# Fitting a minibinder to an ArsR-family regulator

The surface in question was mostly helical, a stretch of aromatic and aliphatic side chains interspersed with charges. It belonged to a probable ArsR-family transcriptional regulator from Rhizobium, and an 82-residue minibinder lay across it with two helices.

The target: MIENDFFRALADPTRRAIFEKLAAGSMNASALREGMEISQPAMSQHLAVLRRAKLVREERQGRFVNYEVDPDGLALIAQWLAKYRAYWPERIAALKVLLKDMDQ

The starting binder: NEDEDEIVGGKLRKATILRKASRIVREMYSEMLAITLKELEEMLKSGEITEKEYEEYTAIYKLLKKVEKAAILKKLEERAKQ

A model of the two together, with the target as the first chain:
């Protein structure tokens, strides 16, 4: 069973677009709305759903609020995708060797 | 000067390792996406999911894999600079 809050939060194409923008860099709600035909209250509701799913978080900079991808959400996504990494044990091992060589 | 040659050589070595690691990551995620899309297509053909669900799940998987791949590649770049 793989159903969880982040799949529900990303079922909406507008929320997918918001998440993709934030994955490229943090920004405030006004910047997010650029190029999107949604009202400010609708953007606030979308951001609340994404925050509840732990996909985005607020970052306060003085009196301004920026949004960014939540590291906890990225960890949950990585954990969920980890089952597919079991198909590539040789490539995972090669990555470990390369990272060890990089540190030397 | 030998000290300058060692510094340049070390940067070239880390850049080579970064390039190799990044290639492995990109190949893994491309293969992972292909497997996932094939599974969703089979579920659509069997009637296990609707066309609407297929479109939603496909879009979600593409986005999640794109975001995770980008995060890993960024971490590799940061590690190479240390």
């Amino acid at each position: 069973m793989i159903e969880n809050d982040f799949f529900r939060a990303l079922a909406d194409p507008t929320r997918r677009a918001i998440f993709e923008k934030l994955a490229a860099g943090s920004m405030n709600a006004s910047a997010l709305r650029e190029g999107m035909e949604i009202s400010q209250p609708a953007m606030s509701q979308h951001l609340a759903v994404l925050r509840r799913a732990k996909l985005v978080r607020e970052e306060r900079q003085g009196r301004f609020v920026n949004y960014e991808v939540d590291p906890d959400g990225l960890a949950l996504i990585a954990q969920w995708l980890a089952k597919y990494r079991a198909y590539w044990p040789e490539r995972i091992a090669a990555l470990k060797v390369l990272l060890k060589d990089m540190d030397q | 000067n030998e000290d300058e040659d060692e510094i340049v050589g070390g940067k070239l070595r880390k850049a080579t390792i970064l390039r190799k690691a990044s290639r492995i990551v990109r190949e893994m995620y491309s293969e992972m996406l292909a497997i996932t899309l094939k599974e969703l297509e089979e579920m659509l053909k069997s009637g296990e999911i609707t066309e609407k669900e297929y479109e939603e799940y496909t879009a979600i998987y593409k986005l999640l894999k794109k975001v995770e791949k980008a995060a890993i590649l960024k971490k590799l770049e940061e590690r190479a600079k240390q």

Everything here, structures and binding outcomes alike, was predicted by computer rather than measured. Each variant was built on the best design up to that point, the baseline, and compared with it.

## Around the target's Y84 and its N-terminus

We began with T36V, in the binder's first helix, where threonine only grazed the target's Y84. The prediction: a better binder. Valine settled against the ring, probably because swapping a hydroxyl for a methyl suited an aromatic neighbor. This became the baseline.

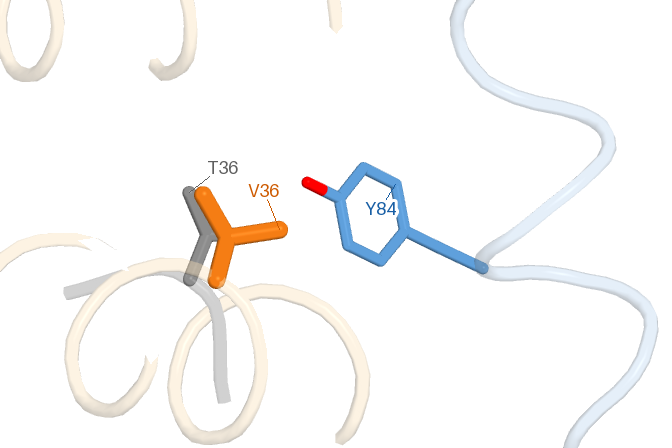
T36V beside the target's Y84, with the old side chain gray, the new one orange and target residues blue. Throughout, dashed lines are the polar contacts of just the one model drawn; the discussion ignores those that don't recur across predictions.

Y57W, in the second helix, replaced a tyrosine resting on the target's I2. It had no predicted effect on binding. Tryptophan left I2 and merely brushed the target's F7, and we kept the tyrosine.

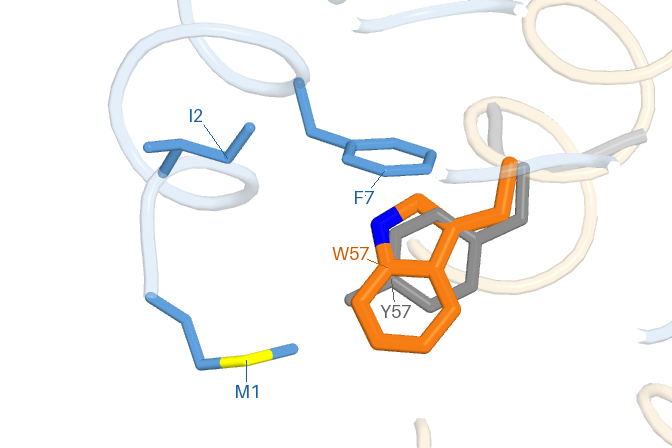
Y57W with the target's M1, I2 and F7.

E27D shortened a first-helix glutamate that hardly reached the target's R91. The modelled interaction was unaffected. Aspartate was just as marginal, so the baseline stood.

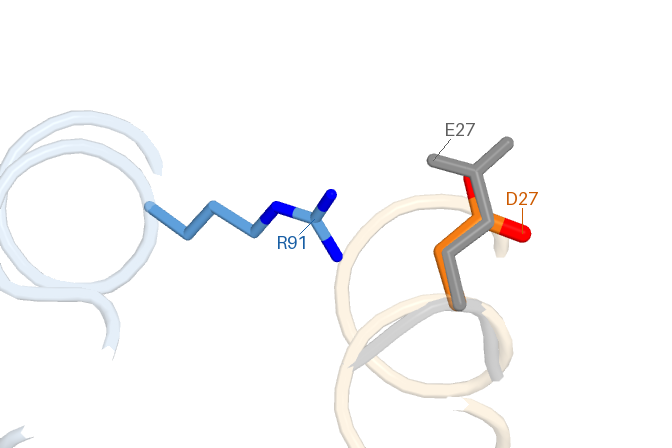
E27D with the target's R91.

E39D shortened another, which lay against the target's Y84 and hydrogen-bonded to it. The computed result: a better binder. Aspartate kept both contacts, while the binder's M32 reached the target's L81 and its K66 leaned on the target's E20. A shorter side chain may have held the bond with less freedom to lose, though the contacts did not settle that. We carried it forward.

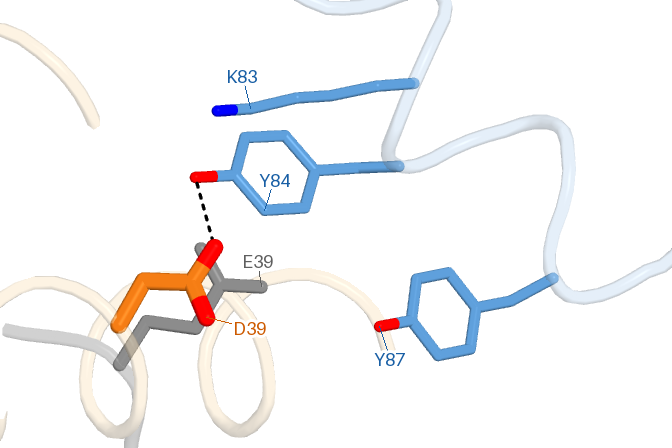
E39D with the target's K83, Y84 and Y87.

I35K/K65L changed both helices. The isoleucine had lain across the target's Y84, Y87 and W88, and the lysine had skimmed the target's L81. The pair was predicted to improve binding. K35 retained the aromatic contacts, as lysine's long hydrocarbon stem allows, and L65 packed against L81. The binder's E27 also gained a salt bridge to the target's R91, although the new M32 and K66 contacts from E39D disappeared. Neither mutation was tried alone, so neither could claim the credit. Both entered the baseline.

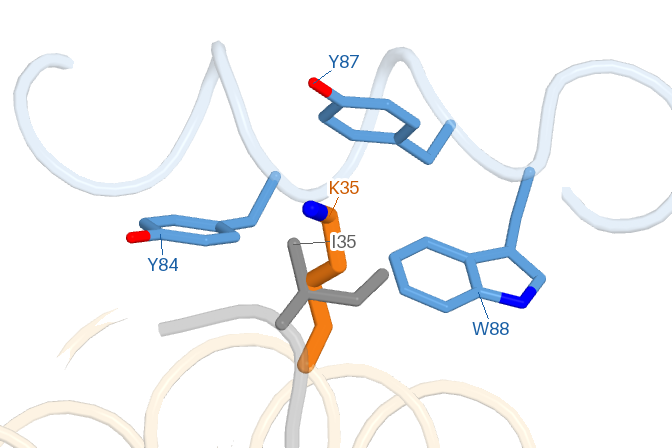
I35K with the target's Y84, Y87 and W88.

## The target's R16 patch and its charged neighbors

L63Q replaced a second-helix leucine nestled against the target's R16, F19 and E20. The predicted interaction suffered. Glutamine made only glancing contact with them, suggesting that this patch, despite its charges, favored a nonpolar partner for its ring and side-chain stems. Leucine stayed.

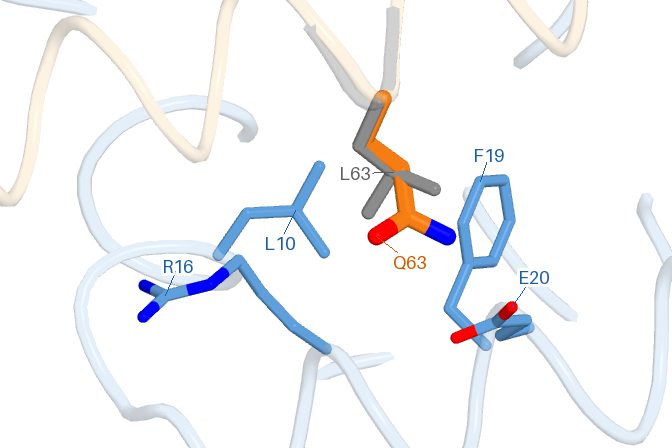
L63Q with the target's L10, R16, F19 and E20.

## Around the target's W88 and R85

E31S took away a well-connected first-helix glutamate, which packed and hydrogen-bonded with the target's W88 and formed a salt bridge with its R91. The model's verdict: no change in binding. Serine still touched W88 and hydrogen-bonded to R91, so the charge seemed dispensable. The baseline held.

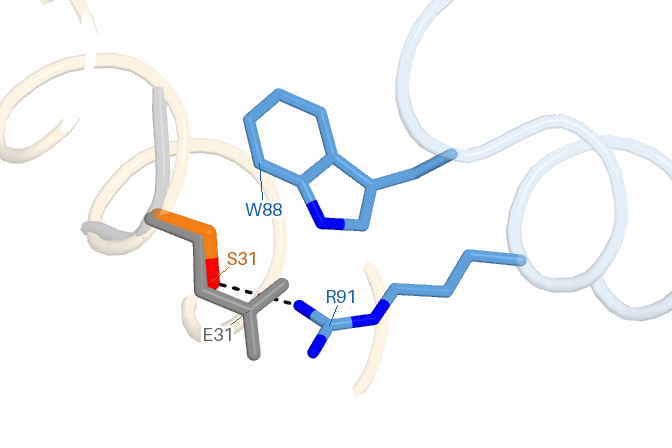
E31S with the target's W88 and R91.

E56I/E68R replaced two second-helix glutamates. E56 had rested on the target's A11, while E68 had touched the target's A78 and L81 and paired with its R85. Together they weakened predicted binding and were dropped. I56 kept the A11 contact, but R68 left A78 and put a positive charge beside R85. Repulsion was a plausible cause, though the pair could not isolate it.

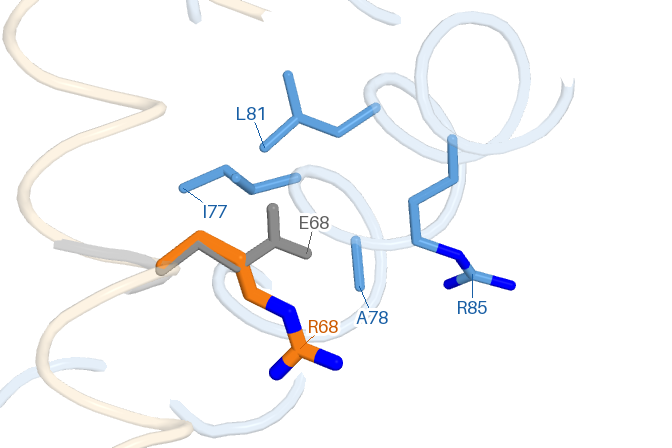
E68R with the target's I77, A78, L81 and R85.

## Along the target's nonpolar patches

A21W/I60A enlarged a first-helix alanine just within reach of the target's L95 and L98, and shrank a second-helix isoleucine seated on its F7 and L10. The modelled interaction suffered badly. Tryptophan spread over the target's R91, A94, L95 and L98, but the binder's R13 and I17 lost their hold on the target's D101, and I17 also left M102. A60 still touched F7 and L10, with less side chain to offer. Crowding at 21, poorer filling at 60, or both might have been responsible, and we kept neither.

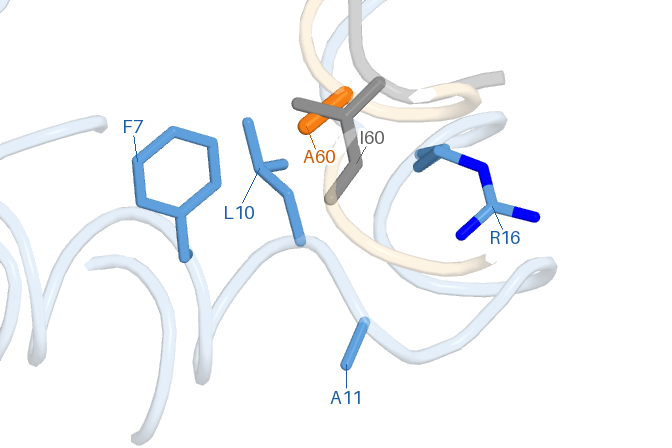
I60A with the target's F7, L10, A11 and R16.

L63I returned to the leucine on the target's R16, F19 and E20. The prediction: no change in binding. Isoleucine lost E20 but held the others, consistent with nonpolar character mattering more than exact shape. Leucine remained.

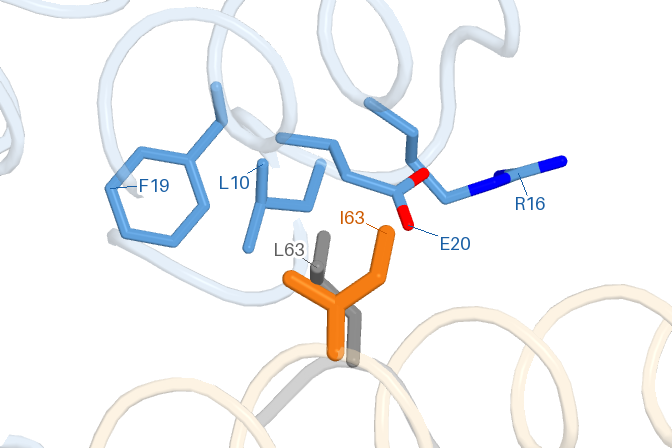
L63I with the target's L10, R16, F19 and E20.

A21Q changed only the alanine near the target's L95 and L98. It was predicted to weaken binding. Glutamine found no stable partner, the binder's I24 and V25 came off L95, and its R13 lost the bond to the target's D101. As with tryptophan, a larger residue seemed to disturb how the helix sat, so alanine stayed.

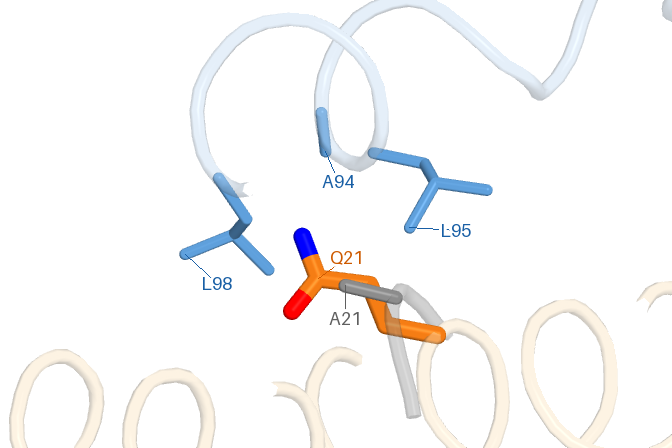
A21Q with the target's A94, L95 and L98.

E68L removed the glutamate that touched the target's A78 and L81 and paired with R85. The computed interaction was unaffected, as was the baseline. Leucine kept only A78. Losing the salt bridge was apparently tolerable, so that loss alone was unlikely to explain E56I/E68R.

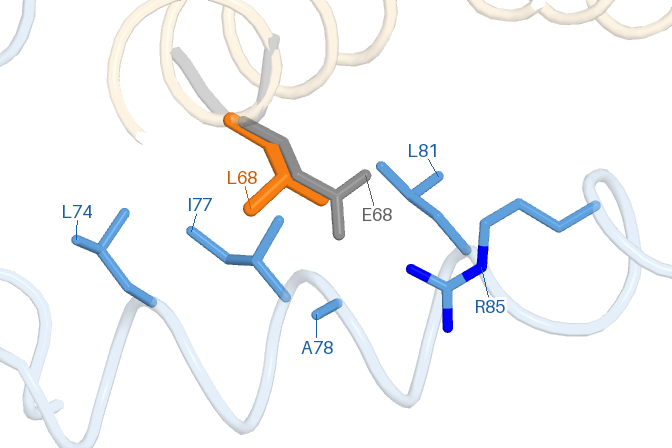
E68L with the target's L74, I77, A78, L81 and R85.

A59I/A80S altered two second-helix alanines, which touched the target's R16 and M102, respectively. The modelled outcome: no change in binding. Each replacement kept its partner, suggesting some latitude at both sites. Neither was adopted.

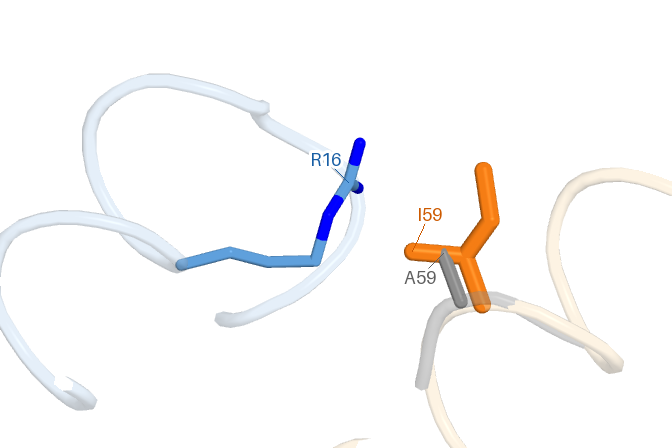
A59I with the target's R16.

V36M/E68V changed the valine on the target's Y84 and the glutamate by its A78, L81 and R85. The pair had no predicted effect on binding. Methionine extended to the target's W80 and L81, and V68 lay on I77 and L81, but the binder's Y61 lost its W80 hydrogen bond and its L81 contact. Gains and losses may have cancelled, and the baseline stood.

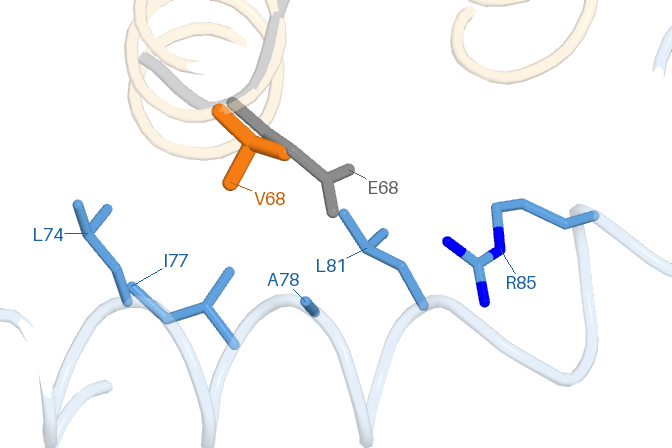
E68V with the target's L74, I77, A78, L81 and R85.

## Polar contacts and the patch at the target's F7

E31L/R79K replaced the glutamate bonded to the target's W88 and R91, along with a second-helix arginine that lay on its L99 and M102 and paired with D103. The predicted interaction was unaffected. Lysine reproduced the arginine's contacts, while leucine packed on W88 and R91, again suggesting that position 31 could do without charge. We kept the baseline.

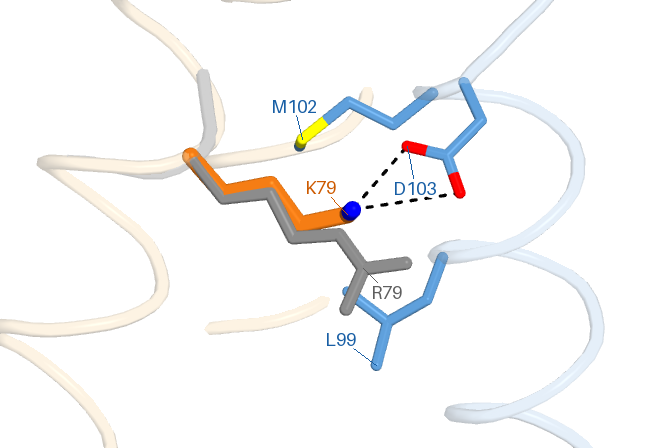
R79K with the target's L99, M102 and D103.

E56D shortened the glutamate resting on the target's A11. The computed result: no change in binding. Aspartate only brushed the target's A11 and R16, so the original contact probably contributed little. Glutamate stayed.

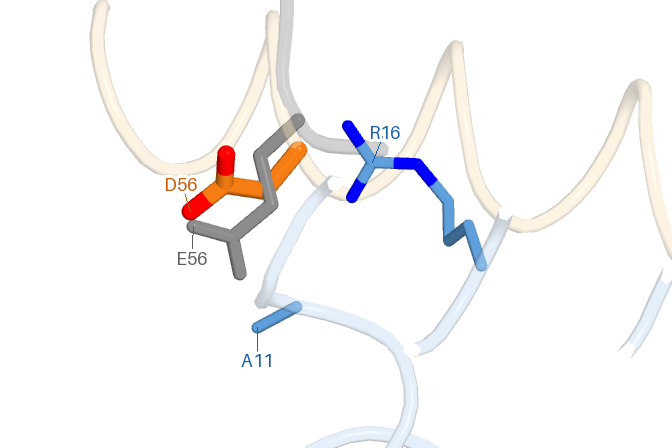
E56D with the target's A11 and R16.

R13I removed the first-helix arginine that hydrogen-bonded to the backbone of the target's D101. It had no effect on predicted binding and was not kept. Isoleucine made no lasting contact, so losing this bond probably did not, by itself, explain the results at position 21.

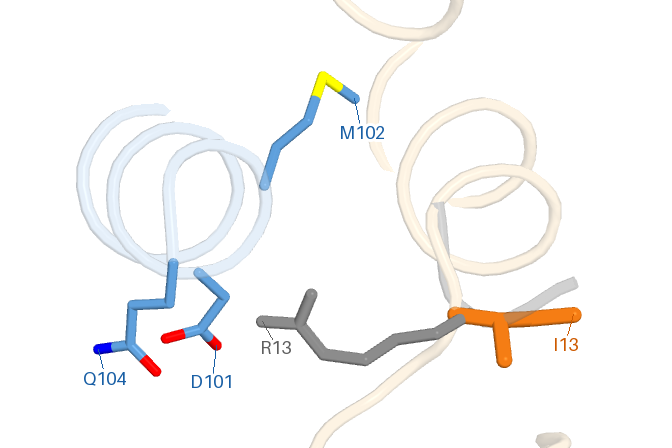
R13I with the target's D101, M102 and Q104.

E31Y/I60D changed the glutamate at the target's W88 and R91, and the isoleucine on its F7 and L10. The modelled interaction suffered severely, and the pair was discarded. Y31 touched only W88 and D60 only F7, while the binder's K35, A59 and E68 lost the target's W88, R16 and A78, respectively. A carboxylate against a nonpolar patch was the natural suspect, given the earlier tolerance at 31, but the bulky tyrosine could not be excluded.

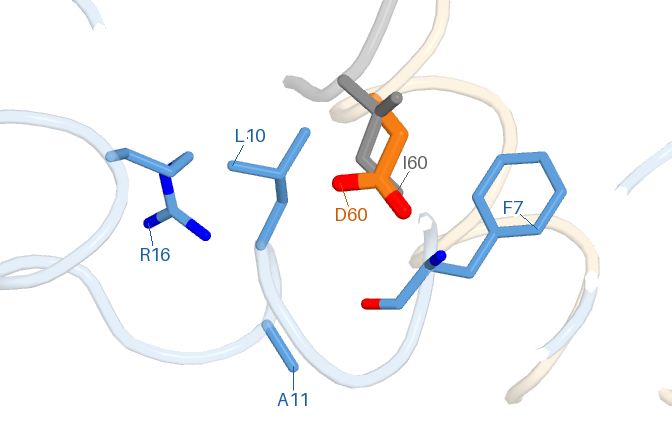
I60D with the target's F7, L10, A11 and R16.

## The whole interface

The best design carried I35K/T36V/E39D/K65L. It was predicted to bind far better than the start, with a confidently modelled interface.

Its sequence: NEDEDEIVGGKLRKATILRKASRIVREMYSEMLAKVLKDLEEMLKSGEITEKEYEEYTAIYKLLLKVEKAAILKKLEERAKQ

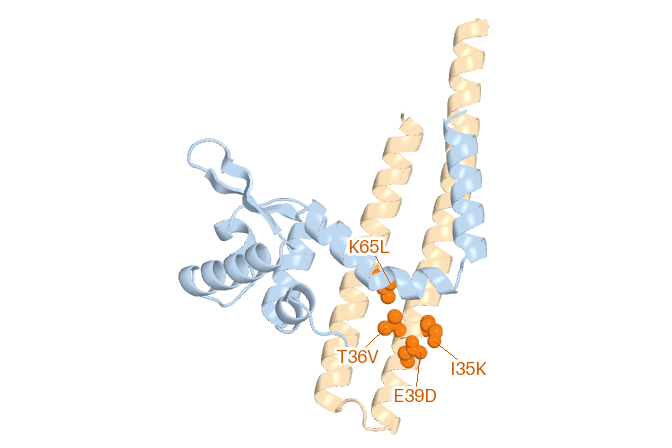
The final complex, with the target pale blue, the binder pale orange and side chains that differ from the start as orange spheres.

What did this target want? The predictions favored close packing around its Y84, with a nonpolar side chain at binder position 36 and a short hydrogen-bonding aspartate at 39. They also favored, as a pair, lysine at 35 across the target's aromatic rings and leucine at 65 on its L81. On the second helix, they favored leucine or isoleucine at 63 against the target's R16 and F19, and probably a sizeable nonpolar residue at 60 on its F7 and L10, although 60 was never changed alone. The binder's I17, I24, M28, M32, Y61 and L64 supplied further packing but went untested.

The polar contacts made by binder positions 13, 31 and 68 looked replaceable. The predictions argued against enlarging the binder's A21 or making 63 polar and, on the evidence of paired mutations only, against a small or charged residue at 60 or a positive charge at 68 beside the target's R85.